Mutating a nanobody against a nuclear transport factor 2 family protein

The target is a nuclear transport factor 2 family protein from a Chloroflexota bacterium.

Target sequence: MDEPAVRSQAQAFCDALAAGDVDRAIEDFSPELRRNIGEVLALLPLPANEVAIDSIDHGGTGYNVILRLAGEVDEVMIQTRWKDRDGRPTIVEASHLSKTERAIPDAEADDEAAADGSA

Starting nanobody and first template, numbered sequentially along the chain: QVQLQESGGGLVQAGGSLRLSCAASGSISRIYNMGWYRQAPGKEREFVATINYRGITVYADSVKGRFTISRDNAKNTVYLQMNSLKPEDTAVYYCAVTAGSIISLSGYRTYWGQGTQVTVSS

Every structure and every effect on binding described here comes from computation, not from experiment.

1. Q: Is the R54N/I56L variant predicted to outperform the template at binding? A: No, it underperforms by a wide margin. In the template's CDR2, R54 rests against target P47 and forms a salt bridge with target E72, while I56 lies against target L46 and P47. Asparagine cannot supply that charge, and leucine branches differently from isoleucine. The variant has no reliable modelled placement, so the cause is uncertain.

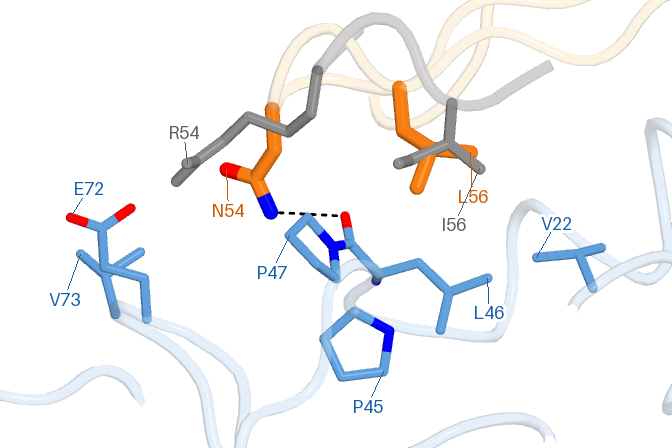
R54N and I56L near target L46, P47 and E72, with old side chains gray, new ones orange and target residues blue. Only one of the repeated predictions is pictured each time, with dashes for its possible hydrogen bonds; some don't hold up in repeat predictions, and the text doesn't count them.

2. Q: For the I56V/R109K variant, in which direction does predicted binding move? A: Sharply upward. The smaller V56 keeps the CDR2 contact with target L46 and P47, and CDR3 position 109 has no stable contact before or after. The nanobody shifts, bringing its framework Y37 and W112 against target N36. That resettling may explain the gain, though neither mutation is tested alone. This variant becomes the template.

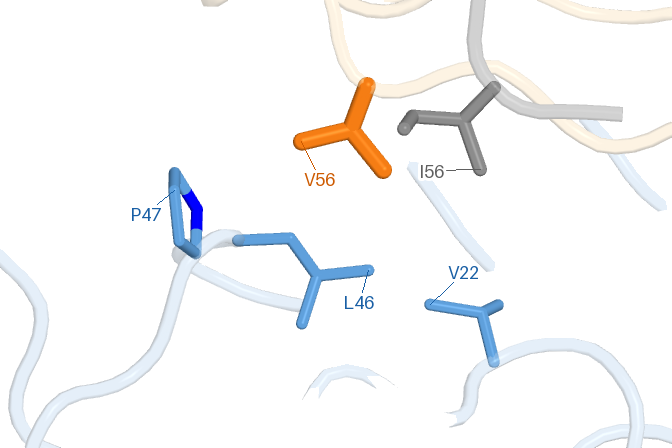
I56V beside target V22, L46 and P47.

3. Q: Do N52V, R54W and T110Q make a better predicted binder? A: No, a far worse one, with no dependable docking position. In the template, CDR2 N52 hydrogen-bonds to the backbone of target L46, R54 pairs with target E72, and CDR3 T110 hydrogen-bonds to target E39. Valine has no hydrogen-bonding side chain, tryptophan is uncharged and glutamine is longer than threonine, so any of these links could suffer.

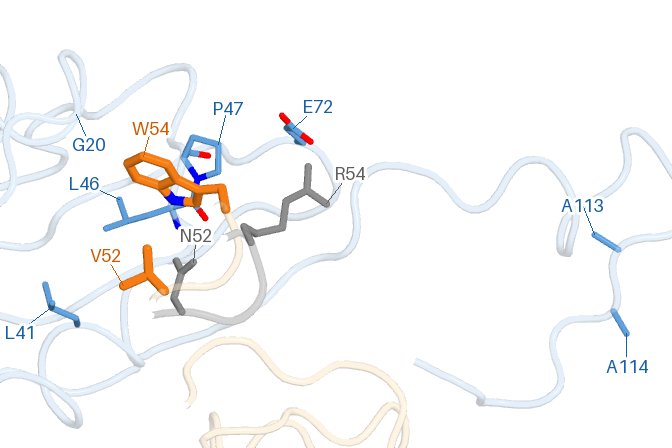
R54W and N52V near target L46, P47 and E72.

4. Q: Is the Y53L/T98Y/L105W variant expected to outperform the template? A: No, it falls far short. In CDR3, Y98 meets target E39 where T98 met target A42, and W105 newly reaches target A42, L43 and H96. CDR2 position 53 loses only glancing contacts. The nanobody moves, and its N33, Y37 and Y108 lose packing against target G38, N36 and L43, respectively. The added aromatic bulk may displace existing contacts.

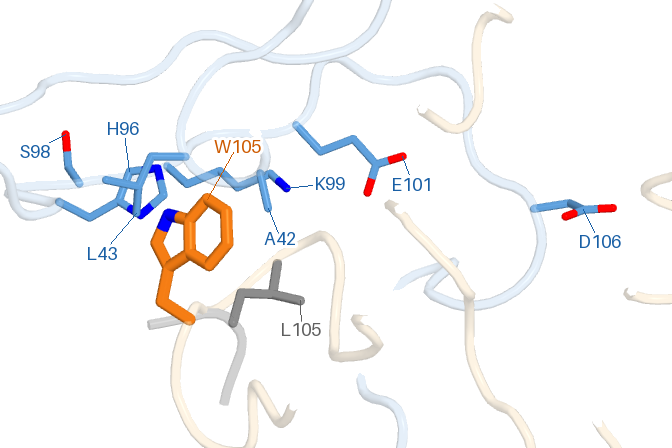
L105W near target A42, L43 and H96.

5. Q: Which way does predicted binding go with V58Y and Y59R? A: Steeply downward. In CDR2, V58 touches target V22 and L41, and Y58 extends this to target I26 and I37. R59 loses the tyrosine's faint contact with target D23. The binder shifts, giving up packing at target N36 and G38. A ring at 58 may be too large for this hydrophobic patch.

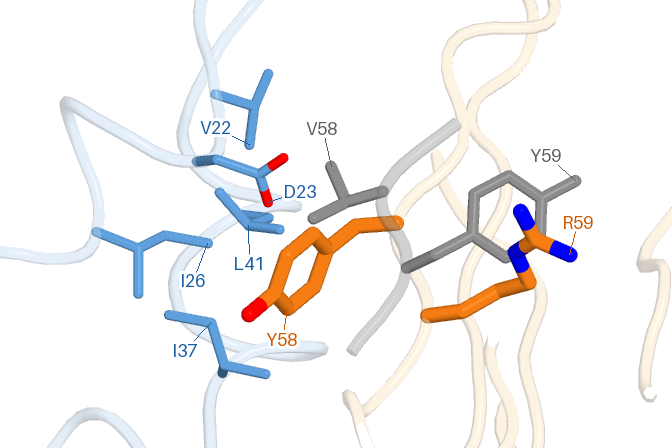
V58Y and Y59R near target V22, D23, I26, I37 and L41.

6. Q: Do I31Y, Y32N and T50Y improve the binder in the prediction? A: No, they make it much worse. In CDR1, Y31 only grazes the target, and N32 loses the tyrosine's contact with target A42. In CDR2, Y50 presses on target G38 and L41, which T50 only brushed. The binder repositions, drawing R54 against target E72 but losing packing at target N36, G38 and P47. Crowding at 50 and the loss at 32 are both plausible causes.

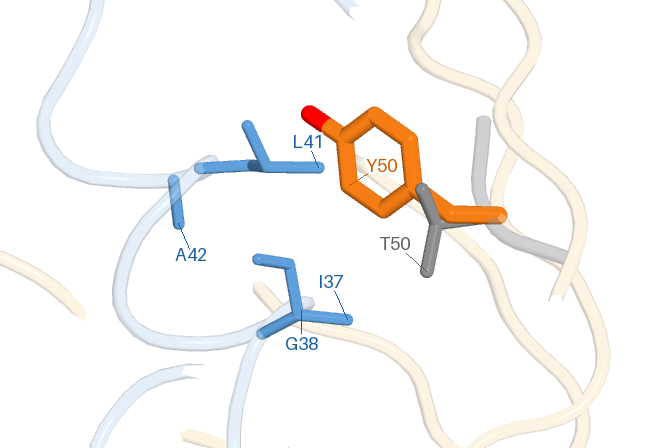
T50Y beside target I37, G38, L41 and A42.

7. Q: Does the Y32R/N33V/L105S variant outperform the template in modelled binding? A: Yes, it does. In CDR1, R32 keeps the contact with target A42 and adds a hydrogen bond to its backbone, despite lying near the like-charged target K99. V33 covers target G38, L41 and A42, a nonpolar stretch that should suit valine, whereas N33 covered only G38. CDR3 S105 gains a backbone hydrogen bond with target H96. As the binder shifts, its T50, T98 and T110 also gain packing. All three mutations enter the template, sharing the credit.

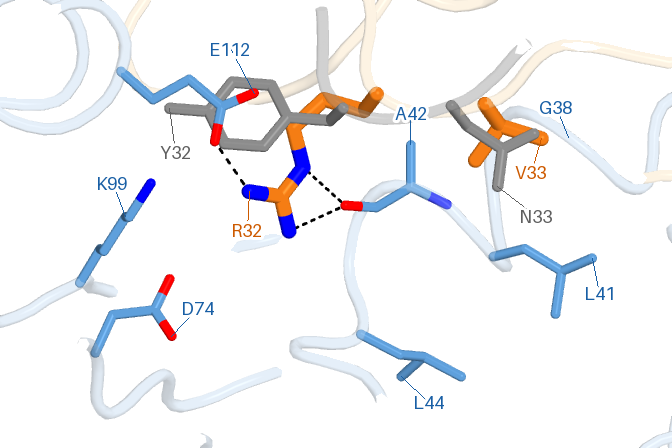
Y32R and N33V near target G38, L41, A42 and K99.

8. Q: In which direction do R32H, S106I and T110R move predicted binding? A: Far downward, and no trustworthy complex emerges. The template's R32 bonds to the backbone of target A42, its CDR3 S106 skims target H96, and its T110 hydrogen-bonds to target N36 and E39. Arginine might seem a good partner for that glutamate, but may be too long to replace a close-fitting threonine.

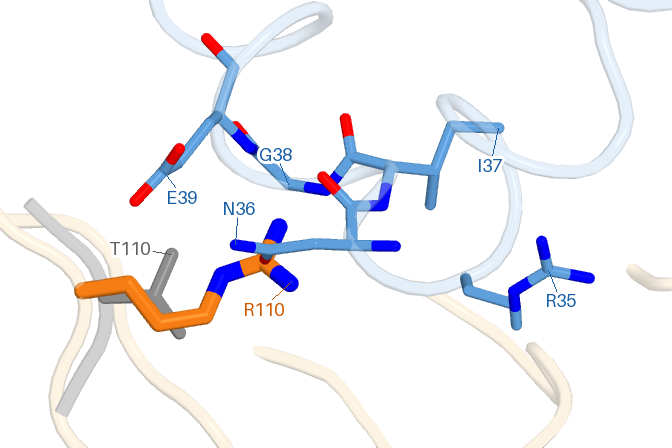
T110R near target N36 and E39, with the variant overlaid on the template's pose.

9. Q: Do S101T, S105L and S106G make a better predicted binder? A: No, it is about the same, and the template stays. All three lie in CDR3. Position 101 has no lasting contact either way, L105 loses the backbone hydrogen bond with target H96, and G106 loses a light touch on that residue. These contacts appear dispensable.

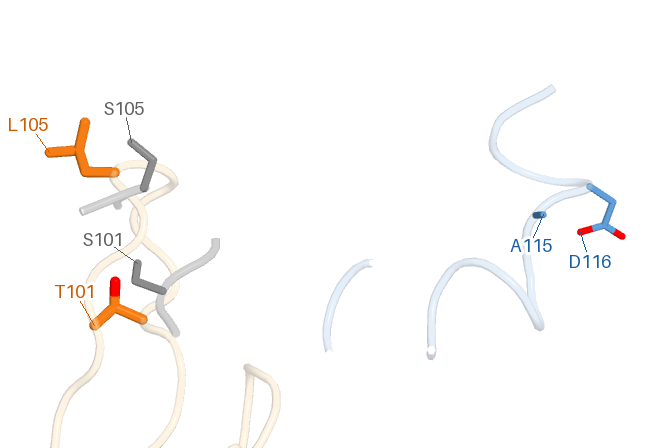
S105L and S101T with target A115 and D116.

10. Q: Is the V58A/S105R/S106G variant predicted to outperform the template? A: Yes, it outperforms it and becomes the new template. A58 only skirts target V22, I26 and L41, where V58 sat firmly, while framework K64 gains packing on target D23. Neither R105 nor G106 holds a stable contact. Less bulk at 58 may let this edge settle, but the contacts do not clearly explain the gain or exclude a part for the CDR3 mutations.

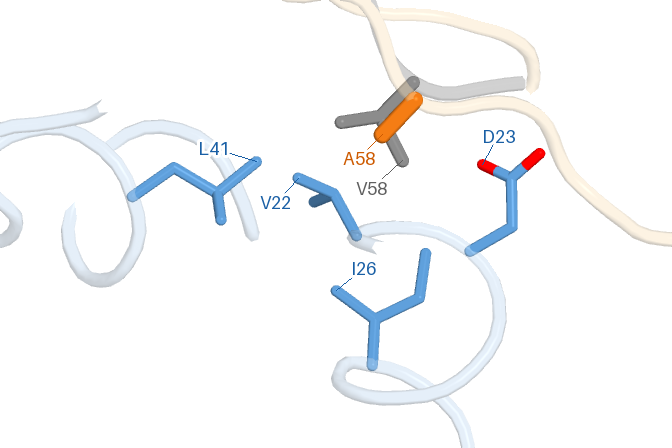
V58A beside target V22, D23, I26 and L41.

11. Q: For T57G/I102V/T110V, what is the direction of any computed change in binding? A: Strongly downward, with no reliable placement. In the template, CDR2 T57 brushes target V22 and D23, and CDR3 I102 leans on target H96. Valine matches the shape of T110 but lacks its hydroxyl for hydrogen bonding at target N36 and E39. That is a likely cost, although glycine at 57 could also loosen CDR2.

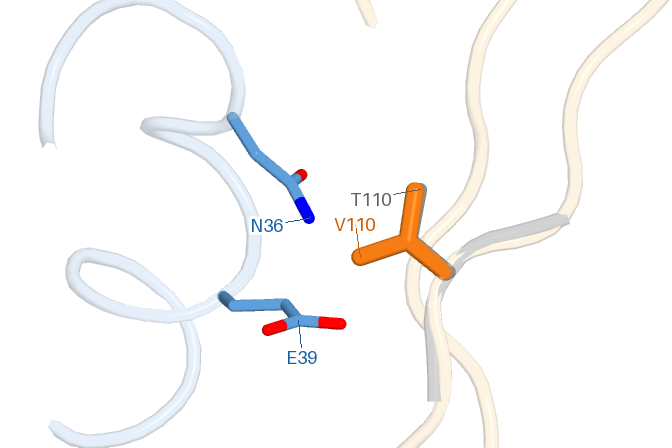
T110V near target N36 and E39, with the variant superimposed on the template's pose.

12. Q: Do T50S, R54W and Y59Q yield a better predicted binder? A: No, a much worse one. In CDR2, S50 retains little of the contact with target L41, and W54 loses the salt bridge to target E72 while only grazing target L46 and P47. Q59 preserves the backbone hydrogen bond with target D23, so suspicion falls on the other two. Elsewhere, binder Y108 gains contact with target E39, but binder R32 and F47 lose contacts with target A42 and R34.

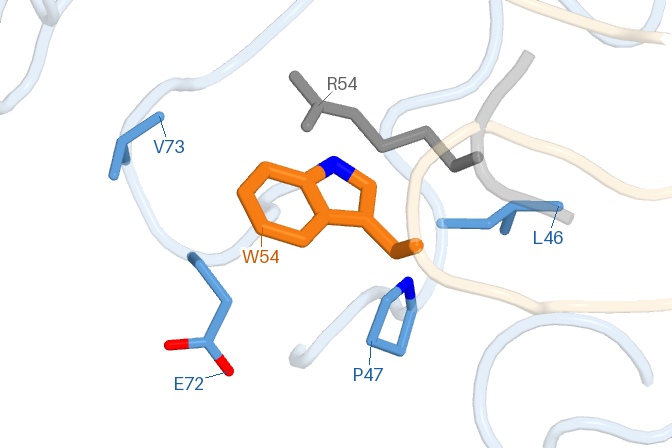
R54W near target L46, P47 and E72.

13. Q: Is the N52R/R54K variant expected to outperform the template? A: No, it underperforms badly. R52 trades the hydrogen bond to the backbone of target L46 for bonds to the backbone of target L41 and L44. K54 remains positive but leaves target P47 and E72. Binder R32 gains a hydrogen bond, while V33 and T110 lose some packing. Keeping the charge at 54 does not seem sufficient, at least beside a larger residue at 52.

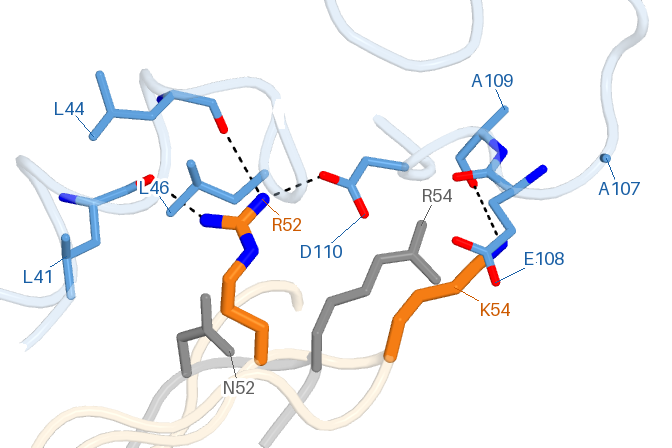
R54K and N52R near target L41, L44, L46 and D110.

14. Q: Which way do Y53I, A58K and T110L send predicted binding? A: Sharply downward, and the model cannot place the variant with confidence. The template's Y53 has no regular contact to lose. Lysine at 58 would bring length and charge to the mostly hydrophobic patch of target V22, I26 and L41. Leucine at 110 has no hydroxyl to offer target N36 and E39. Either could be responsible.

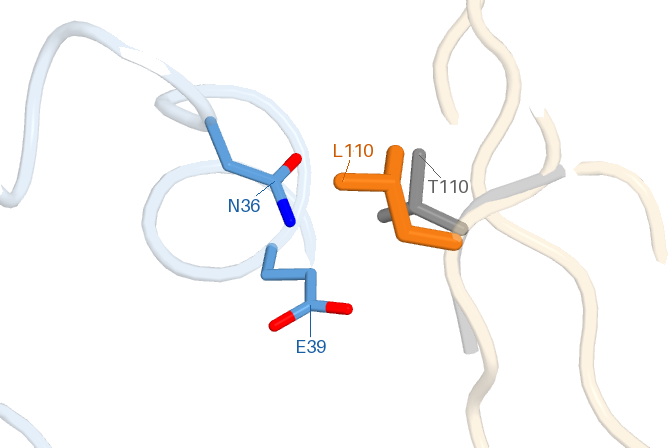
T110L near target N36 and E39, with the variant laid over the template's pose.

15. Q: Do T98N and I102V make this a better predicted binder? A: No, it is essentially no different, so neither is kept. In CDR3, N98 contacts target G38 and A42, where T98 contacted target G38 and E39. The shorter V102 lets go of target H96, and binder V33 and T110 lose some packing. Position 98 apparently accepts another small polar residue, and the H96 contact again looks optional.

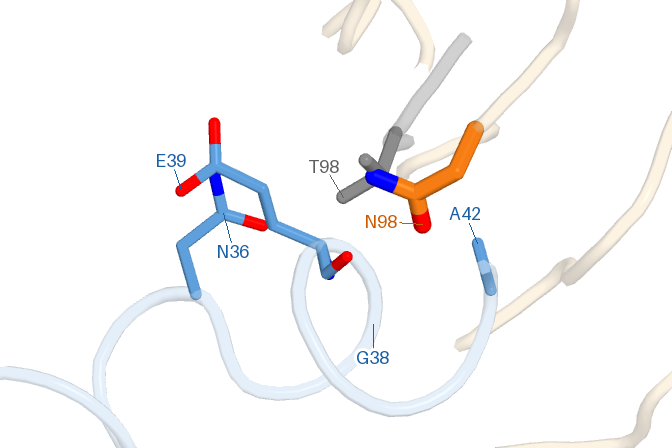
T98N near target N36, G38, E39 and A42.

16. Q: Does the T50S/N52E variant outperform the template in predicted binding? A: No, it does far worse. S50 again loosens the contact with target L41. E52 lies against target L46 but loses the hydrogen bond to its backbone, perhaps because glutamate cannot donate one as asparagine can. Framework Y37 also loses contacts with target I37 and G38, and framework F47 with target R34.

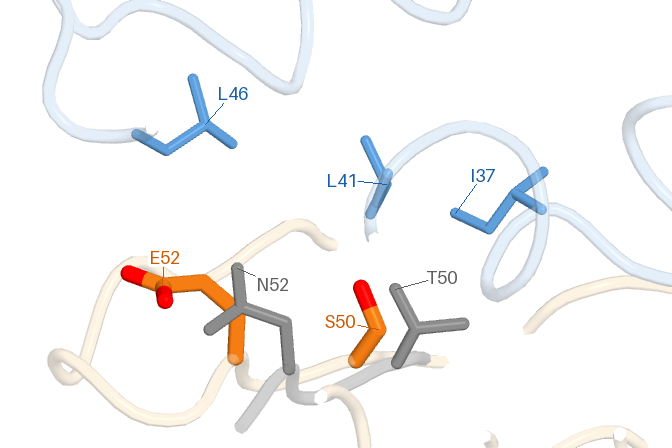
T50S and N52E near target I37, L41 and L46.

17. Q: For R32V/Y53N/I102V, in which direction does predicted binding change? A: There is no clear change, and the template stands. V32 still touches target A42 without the backbone hydrogen bond, position 53 remains unengaged, and V102 again leaves target H96. Binder F47 loses contact with target R34. At 32, covering target A42 may matter more than bonding to it.

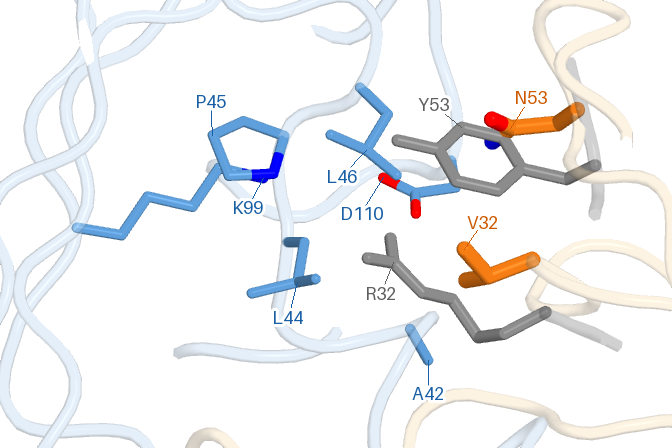
R32V and Y53N near target A42, L44, L46 and K99.

The best design is variant 10, which carries Y32R, N33V, I56V, V58A, L105R, S106G and R109K relative to the start. It is predicted to bind far better than the starting nanobody, with a confidently modelled interface.

Final sequence: QVQLQESGGGLVQAGGSLRLSCAASGSISRIRVMGWYRQAPGKEREFVATINYRGVTAYADSVKGRFTISRDNAKNTVYLQMNSLKPEDTAVYYCAVTAGSIISRGGYKTYWGQGTQVTVSS

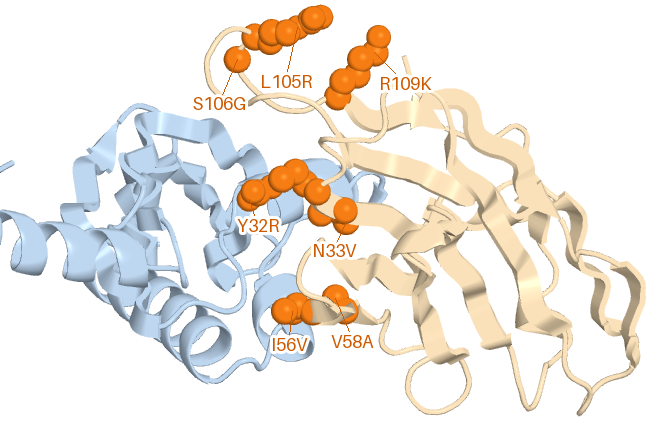
The final complex, with the target pale blue, the binder pale orange and side chains that differ from the start as orange spheres.

The predictions favor a close fit along target residues 34 to 47, though every lesson is inferred from mutations made in combination. Over target G38, L41 and A42, they favor compact side chains: binder V33, T50 and a small polar residue at 98, with arginine or valine at 32 covering A42. Binder Y108 covers target A42 and L43, and framework Y37, E44, R45, F47 and W112 hold the stretch from target R34 to G38.

The favored polar anchors are binder N52 for the backbone of target L46, R54 for target E72, and T110 for target N36 and E39. Every variant replacing any of these is predicted to bind far worse. Small nonpolar residues suit the neighboring surface, with binder V56 on target L46 and P47 and A58 near target V22 and I26, while binder K64 pairs with target D23.

The predictions argue against tyrosine at binder positions 50, 58 or 98, lysine at 58 and serine at 50. Binder positions 53, 101, 102, 105 and 106 tolerate some change, and extra contacts there or elsewhere seem to offer little if they push the nanobody away from target N36 and G38.